Engineer: The target is the double-stranded RNA-binding domain of Nostoc sp. ribonuclease 3 2: NYKAALQEWTQAQFKVLPEYRVVEINQANRTQERFAAEVWLHGNKLGEGKGRSIKAAEQAAAKVAFLAITP

The starting design is a 94-residue minibinder: SKNIIVVAKNLGAEEIRKLVEEKVKDAKSASEIYDVLKAIADKLEDIVLKEAKEVKSVTINAFDSKEAQVVFMTIEYIDKNGKRGYQNIIVQVN

Computed backbone of the complex, before any changes:
């Protein structure tokens, strides 16, 4: 669960929590990926992702961010 | 005594880490690291541009608290295939 992993890591290392920003995309018809999420840490965008649900989009964004910022 | 940790994993990561490590080696606070990263931002962008088509924005933010001293720099770029990407450069004191 990359949302949990990212939260634990950023809280332990930086004492801050990630912020997620989600929008619905492809609302005009059926969609496999209805949502796009960005994950931010104090004004810096760390990653983005898409999914069929808000949770899936957030998990995708968190995975990108986690892999990008951990040693 | 203080340790400085530099993390960068995307375009130009090795070259970025080497440059940043050299320039921040004597920094003692997030404020000093912020000033250094601001001063070399053009060089860091040039490293990204060796593989990227363009740089869209550069953001530098410092987290300066009693428990954490860290600077985040993000270079938003467009890669050679037209896709947006991010080089995150994280410098932590301690």
């Amino acid at each position: 669960n990359y949302k949990a992993a990212l939260q634990e890591w950023t809280q332990a290392q930086f004492k801050v929590l990630p912020e997620y920003r989600v929008v619905e995309i492809n609302q005009a018809n059926r969609t496999q990926e209805r949502f796009a999420a960005e994950v931010w840490l104090h004004g810096n965008k760390l990653g983005e992702g898409k999914g069929r649900s808000i949770k899936a989009a957030e998990q995708a964004a968190a995975k990108v961010a986690f892999l990008a910022i951990t040693p | 005594s203080k340790n400085i940790i530099v993390v960068a994993k995307n375009l130009g990561a090795e070259e970025i880490r080497k440059l940043v490590e050299e320039k921040v080696k004597d920094a003692k606070s997030a404020s000093e690291i912020y000033d250094v990263l601001k001063a070399i931002a053009d060089k860091l962008e040039d490293i990204v541009l060796k593989e990227a088509k363009e740089v869209k924005s550069v953001t530098i933010n410092a987290f300066d608290s009693k428990e954490a001293q860290v600077v985040f720099m993000t270079i938003e770029y467009i890669d050679k295939n037209g896709k947006r990407g991010y080089q995150n450069i994280i410098v932590q004191v301690n």

How does it sit?

Analyst: Its strands lie across the target, with binder V70, F72 and I90 around target F14, and binder Y86 against target K45 and E48. From a loop, binder K9 reaches the target's C-terminal end. All structures and binding outcomes here are computed rather than measured.

Engineer: Binder N61, on strand 2, hydrogen-bonds to target N44 and the H42 backbone. What does N61D do?

Analyst: Predicted binding is unchanged. The aspartate bonds to target H42 and the G43 backbone instead, apparently an even trade. The baseline keeps N61.

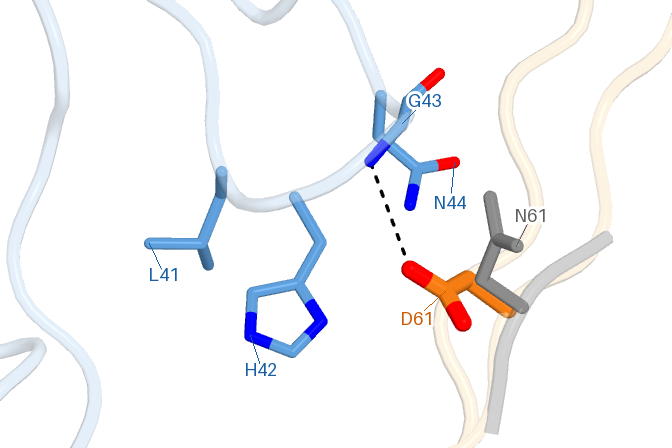
N61D beside target H42, G43 and N44, with the old side chain gray, the new one orange and target residues blue. Only one of the repeated predictions is pictured each time, with dashes for its possible hydrogen bonds; the description keeps to bonds found in a majority of the models.

Engineer: On the same strand, binder F63 rests against target H42. What about F63E?

Analyst: Predicted affinity holds level, so F63 stays. Glutamate still touches target H42 and adds a hydrogen bond to it, suggesting that the ring is dispensable.

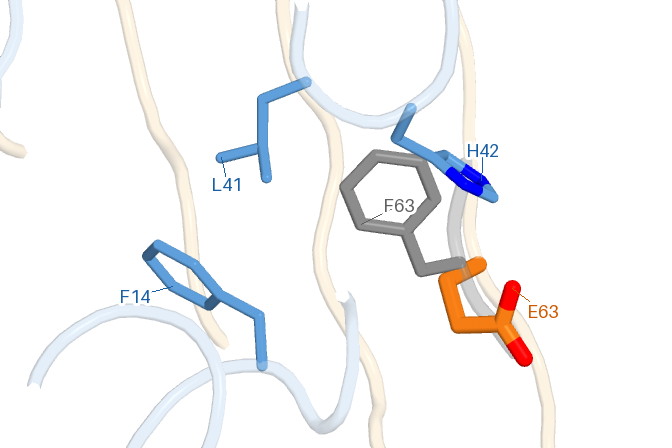
F63E with target F14, L41 and H42.

Engineer: Binder F72, on strand 3, contacts target F14, L41, N44 and L46, while binder Y86, on strand 4, hydrogen-bonds to target K45. And F72Y+Y86E?

Analyst: This variant is predicted to bind more weakly, and its pose is uncertain. The added hydroxyl may suit a largely nonpolar patch poorly, or the glutamate may repel target E48.

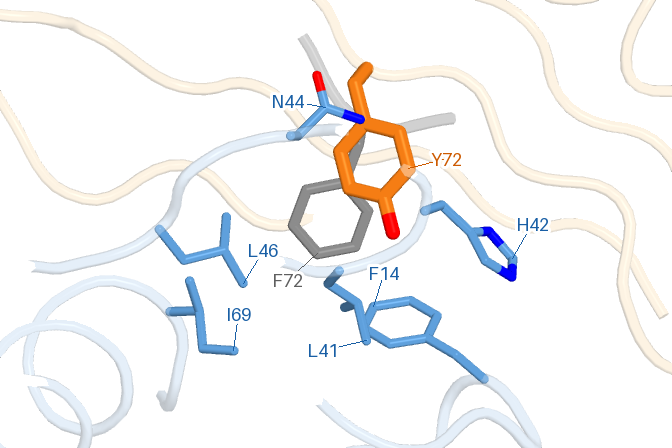
F72Y among target F14, L41, N44 and L46.

Engineer: Binder K9 bonds to the backbone of target L67, T70 and P71, and binder N88 grazes target K45, L46 and A68. How does K9Y+N88E fare?

Analyst: Predicted binding is reduced. Neither new side chain can be placed reliably. Losing lysine's backbone bonds is a plausible cost, but either edit could be responsible.

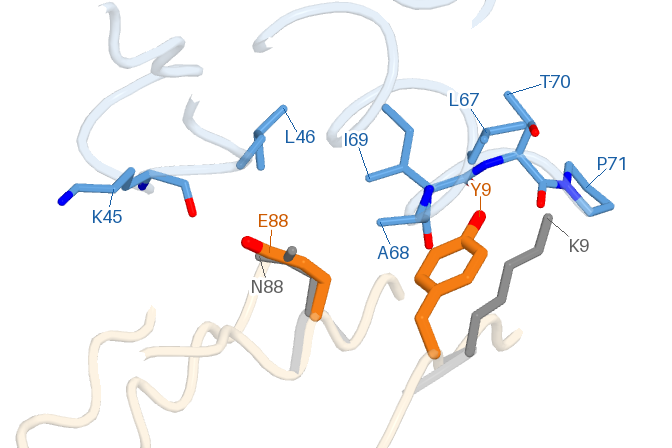
K9Y+N88E laid onto the baseline pose, near target K45, L46 and L67 through P71.

Engineer: Binder R84, on strand 4, forms a salt bridge with target E48 close to the positive K45. What happens with R84P?

Analyst: Predicted affinity is about the same, and R84 remains. The pose is unresolved, but proline cannot form that bridge, so it may not be essential.

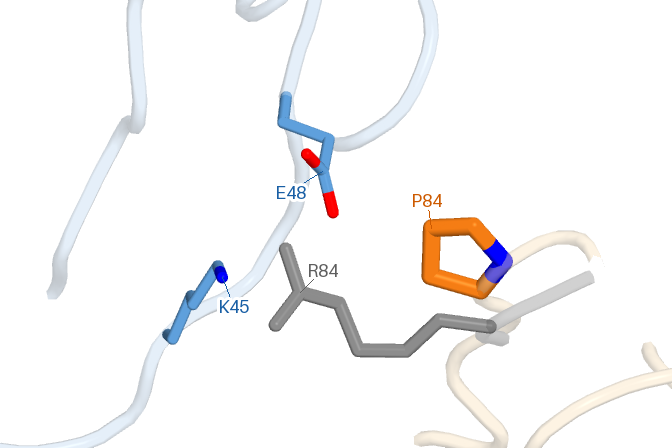
R84P beside target K45 and E48.

Engineer: What of F63E+Y86E, replacing the rings that meet target H42 and target K45 and E48?

Analyst: It is expected to be a weaker binder, with no dependable pose. Since F63E alone is neutral, suspicion falls on Y86E, which removes a ring and may put like charges together.

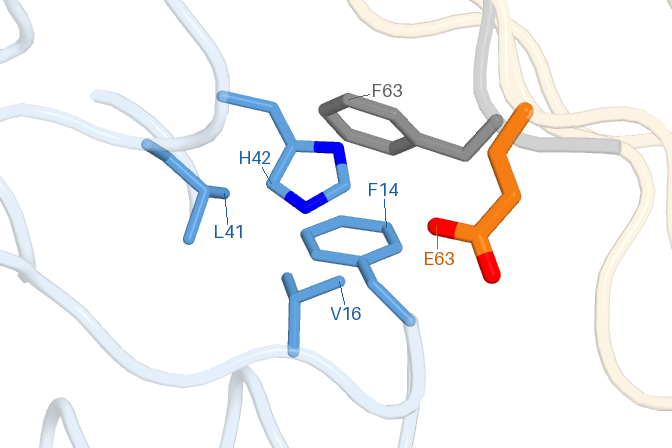
F63E laid onto the baseline pose, near target F14, V16, L41 and H42.

Engineer: And Y86W, in place of the tyrosine bonded to target K45?

Analyst: Predicted binding is unchanged, so the edit is not kept. Tryptophan loses that bond but covers target K45 through E48 and V64. Broader packing may compensate, or the bond may matter little.

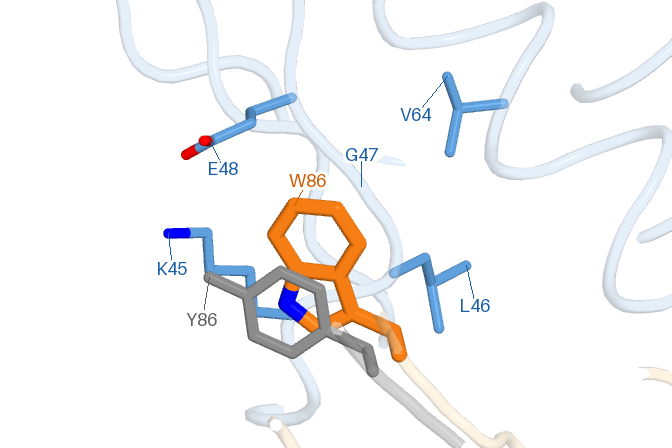
Y86W with target K45 through E48 and V64.

Engineer: Binder T59 only brushes target G43 and N44, while binder T74 hydrogen-bonds to that N44. What does T59E+T74Q give?

Analyst: Predicted affinity falls. Longer side chains may fit poorly around target N44, though without a trustworthy pose that is conjecture.

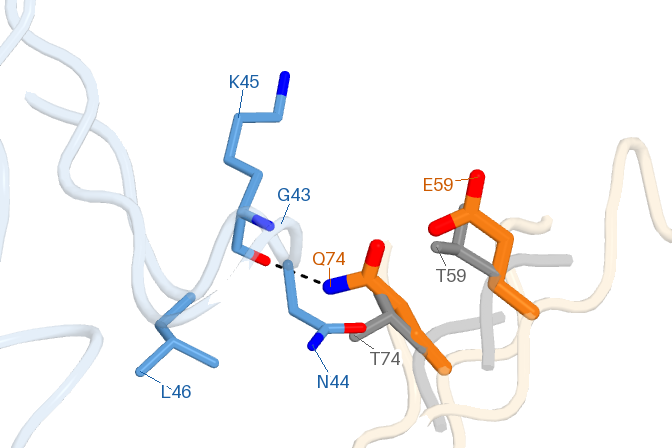
T59E+T74Q near target G43 through L46.

Engineer: Back at the phenylalanine against target H42, what about F63Y?

Analyst: It is predicted to bind about as tightly, and the starting design is still the baseline. The tyrosine's placement is unclear, and its hydroxyl brings no evident benefit.

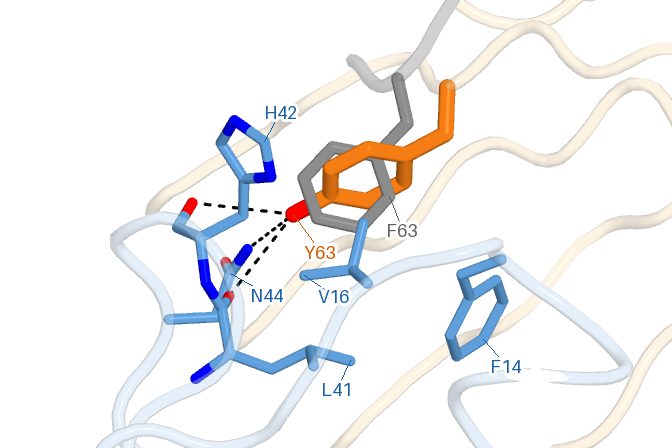
F63Y with target F14, V16 and H42.

Engineer: And F63K, at that same contact with target H42?

Analyst: Predicted binding is greatly improved, and this becomes the baseline. Lysine lies along target V16 and H42 and hydrogen-bonds to the K15 backbone. Its long stem and donor tip probably suit this loop. Binder A62 and F72 also gain backbone bonds, but they do so with F63E too, so those are unlikely to explain the gain alone.

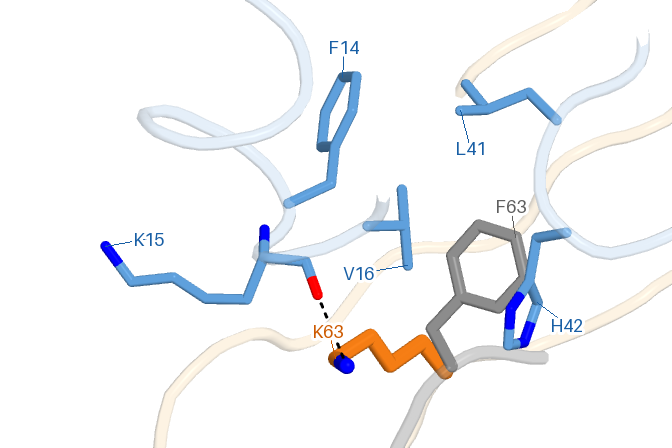
F63K with target F14, K15, V16 and H42.

Engineer: With K63 in place, binder R84 still pairs with target E48 near K45. How does R84K compare?

Analyst: Predicted affinity rises, and the edit is carried forward. Lysine has the same salt bridge and the same like-charged neighbor, so the contacts do not explain why.

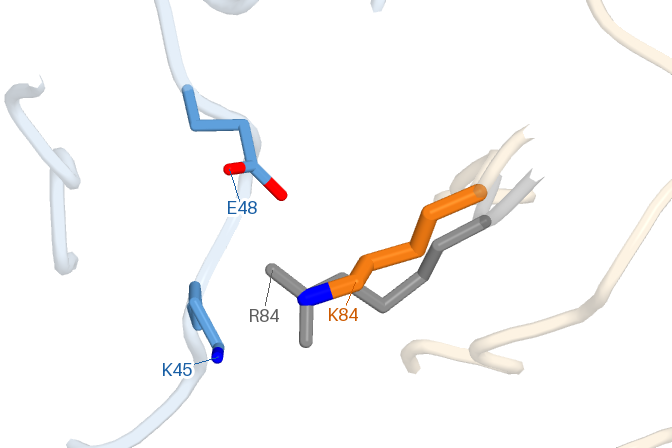
R84K beside target K45 and E48.

Engineer: Binder Q92, on strand 4, bonds to the target's Q13 backbone and leans on its F14. What does Q92S do?

Analyst: It is predicted to destabilize the complex. Serine loses the bond and hardly reaches target F14, probably because it is too short.

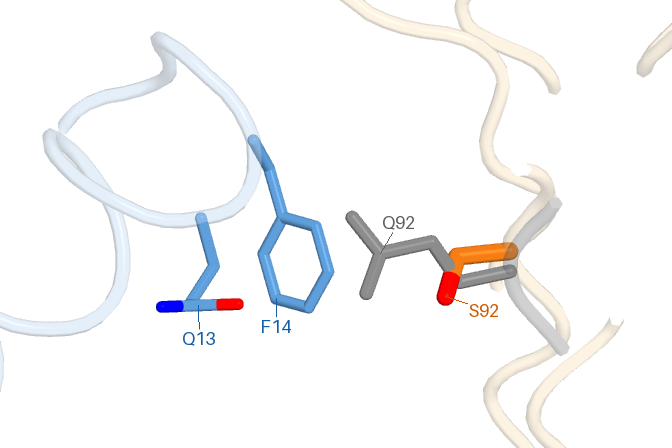
Q92S beside target Q13 and F14.

Engineer: Binder A62 bonds through its backbone to target H42. Binder Y86 now covers target K45 through E48 and hydrogen-bonds to E48. What about A62K+Y86F?

Analyst: The variant is predicted to bind more tightly, and both edits join the baseline. Binder K62 keeps the backbone bond, and F86 keeps the packing without the hydroxyl. Binder E76 also comes near the like-charged target E48. These contacts offer no clear explanation, and neither edit can take sole credit.

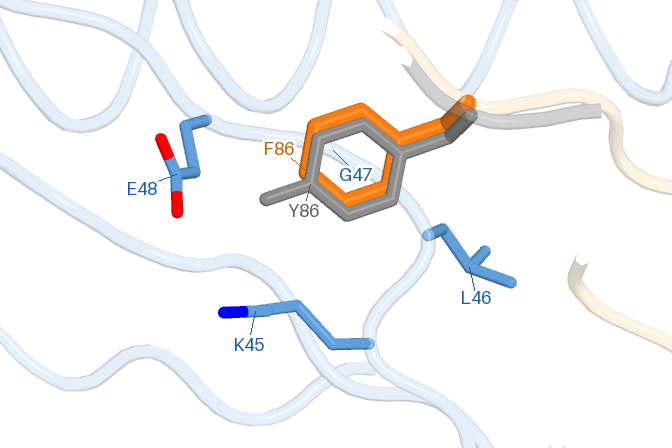
Y86F against target K45 through E48.

Engineer: Returning to the glutamine that meets target Q13 and F14, how does Q92L fare?

Analyst: Predicted binding is reduced. Leucine still contacts target F14 but cannot bond to the Q13 backbone. Together with Q92S, this suggests that the hydrogen bond matters.

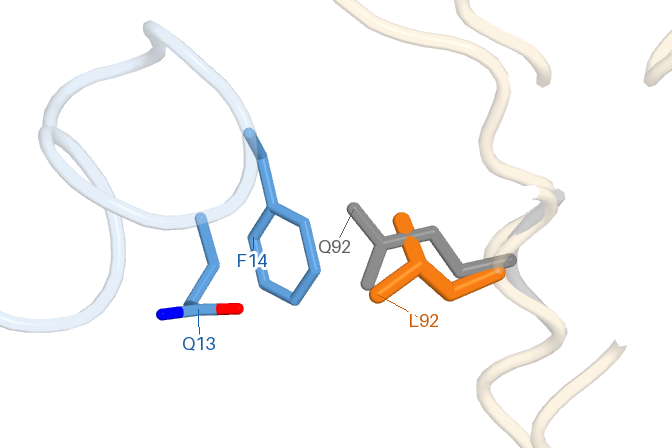
Q92L beside target Q13 and F14.

Engineer: The binder's A68, on strand 3, also touches target F14. And A68L?

Analyst: Predicted affinity falls. Leucine keeps that contact, but binder Q92 loses its bond to target Q13, and binder V7 and K9 lose their packing against target P71, with K9 now pressing on target L67. The extra bulk may shift the binder.

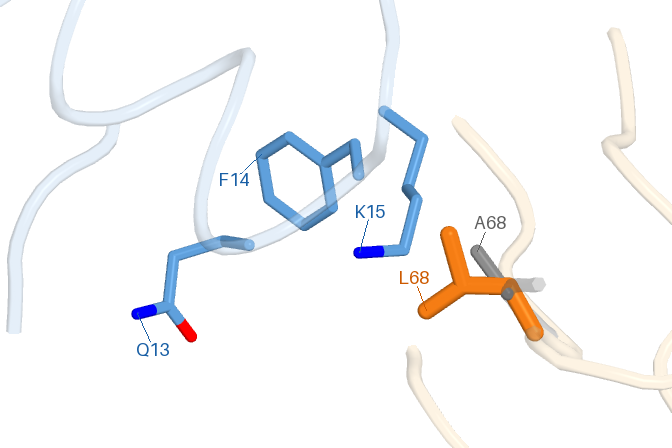
Binder A68L near target Q13, F14 and K15.

Engineer: Binder K9 now bonds to the backbone of target L67 and T70, and the binder's K62 backbone to target H42. What does K9I+K62R do?

Analyst: It is expected to be a far weaker binder. Binder R62 keeps its backbone bond, while I9 merely rests on target I69 and T70. Binder K63 and N88 lose bonds to the backbone of target F14 and L46, and binder V7 leaves target I69. Removing K9's amine is the likelier cause, though the edits are not separated.

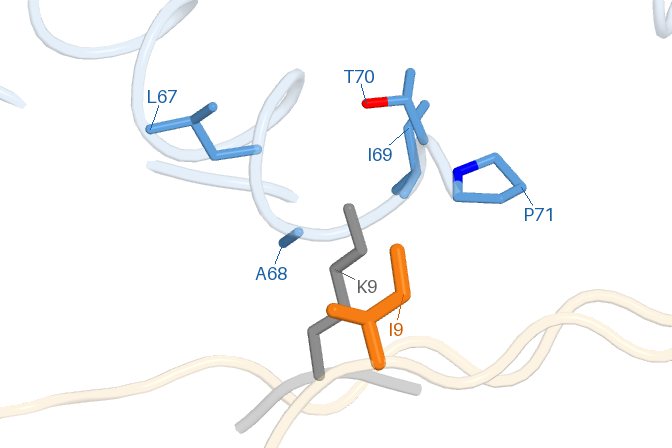
K9I beside target L67 through P71.

Engineer: Which design comes out best overall?

Analyst: The one carrying A62K+F63K+R84K+Y86F, predicted to bind far more tightly than the start, with a confidently modelled interface: SKNIIVVAKNLGAEEIRKLVEEKVKDAKSASEIYDVLKAIADKLEDIVLKEAKEVKSVTINKKDSKEAQVVFMTIEYIDKNGKKGFQNIIVQVN

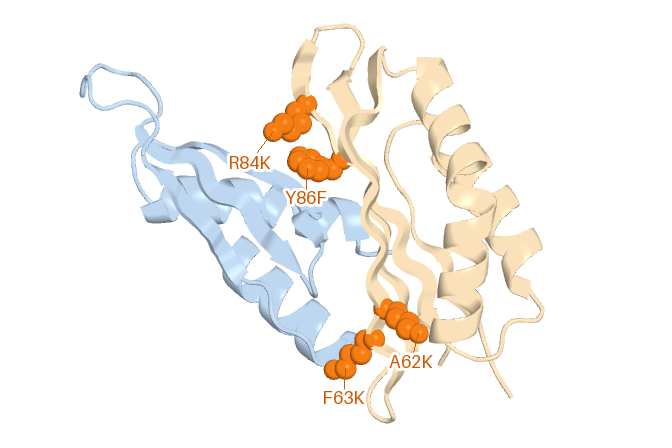
The final complex, with the target pale blue, the binder pale orange and the side chains of A62K+F63K+R84K+Y86F as orange spheres.

Engineer: What does this target want from a binder?

Analyst: The predictions favor a nonpolar center, with binder V70, F72 and I90 on target F14, surrounded by hydrogen bonds to the target's backbone. Lysine at binder 63 is the clearest gain, and Q92 and probably K9 are donors worth keeping. Along the target's K45 to E48 strand, they favor lysine at binder 84 and an aromatic ring at 86, with F86 supported only alongside K62.

They favor keeping binder 68 small and avoiding serine or leucine at 92. Glutamate at binder 86 and isoleucine or tyrosine at 9 look unfavorable, though only from paired edits. F72Y, N88E, T59E, T74Q and K62R likewise appear only in pairs with reduced predicted binding, so their individual effects remain open.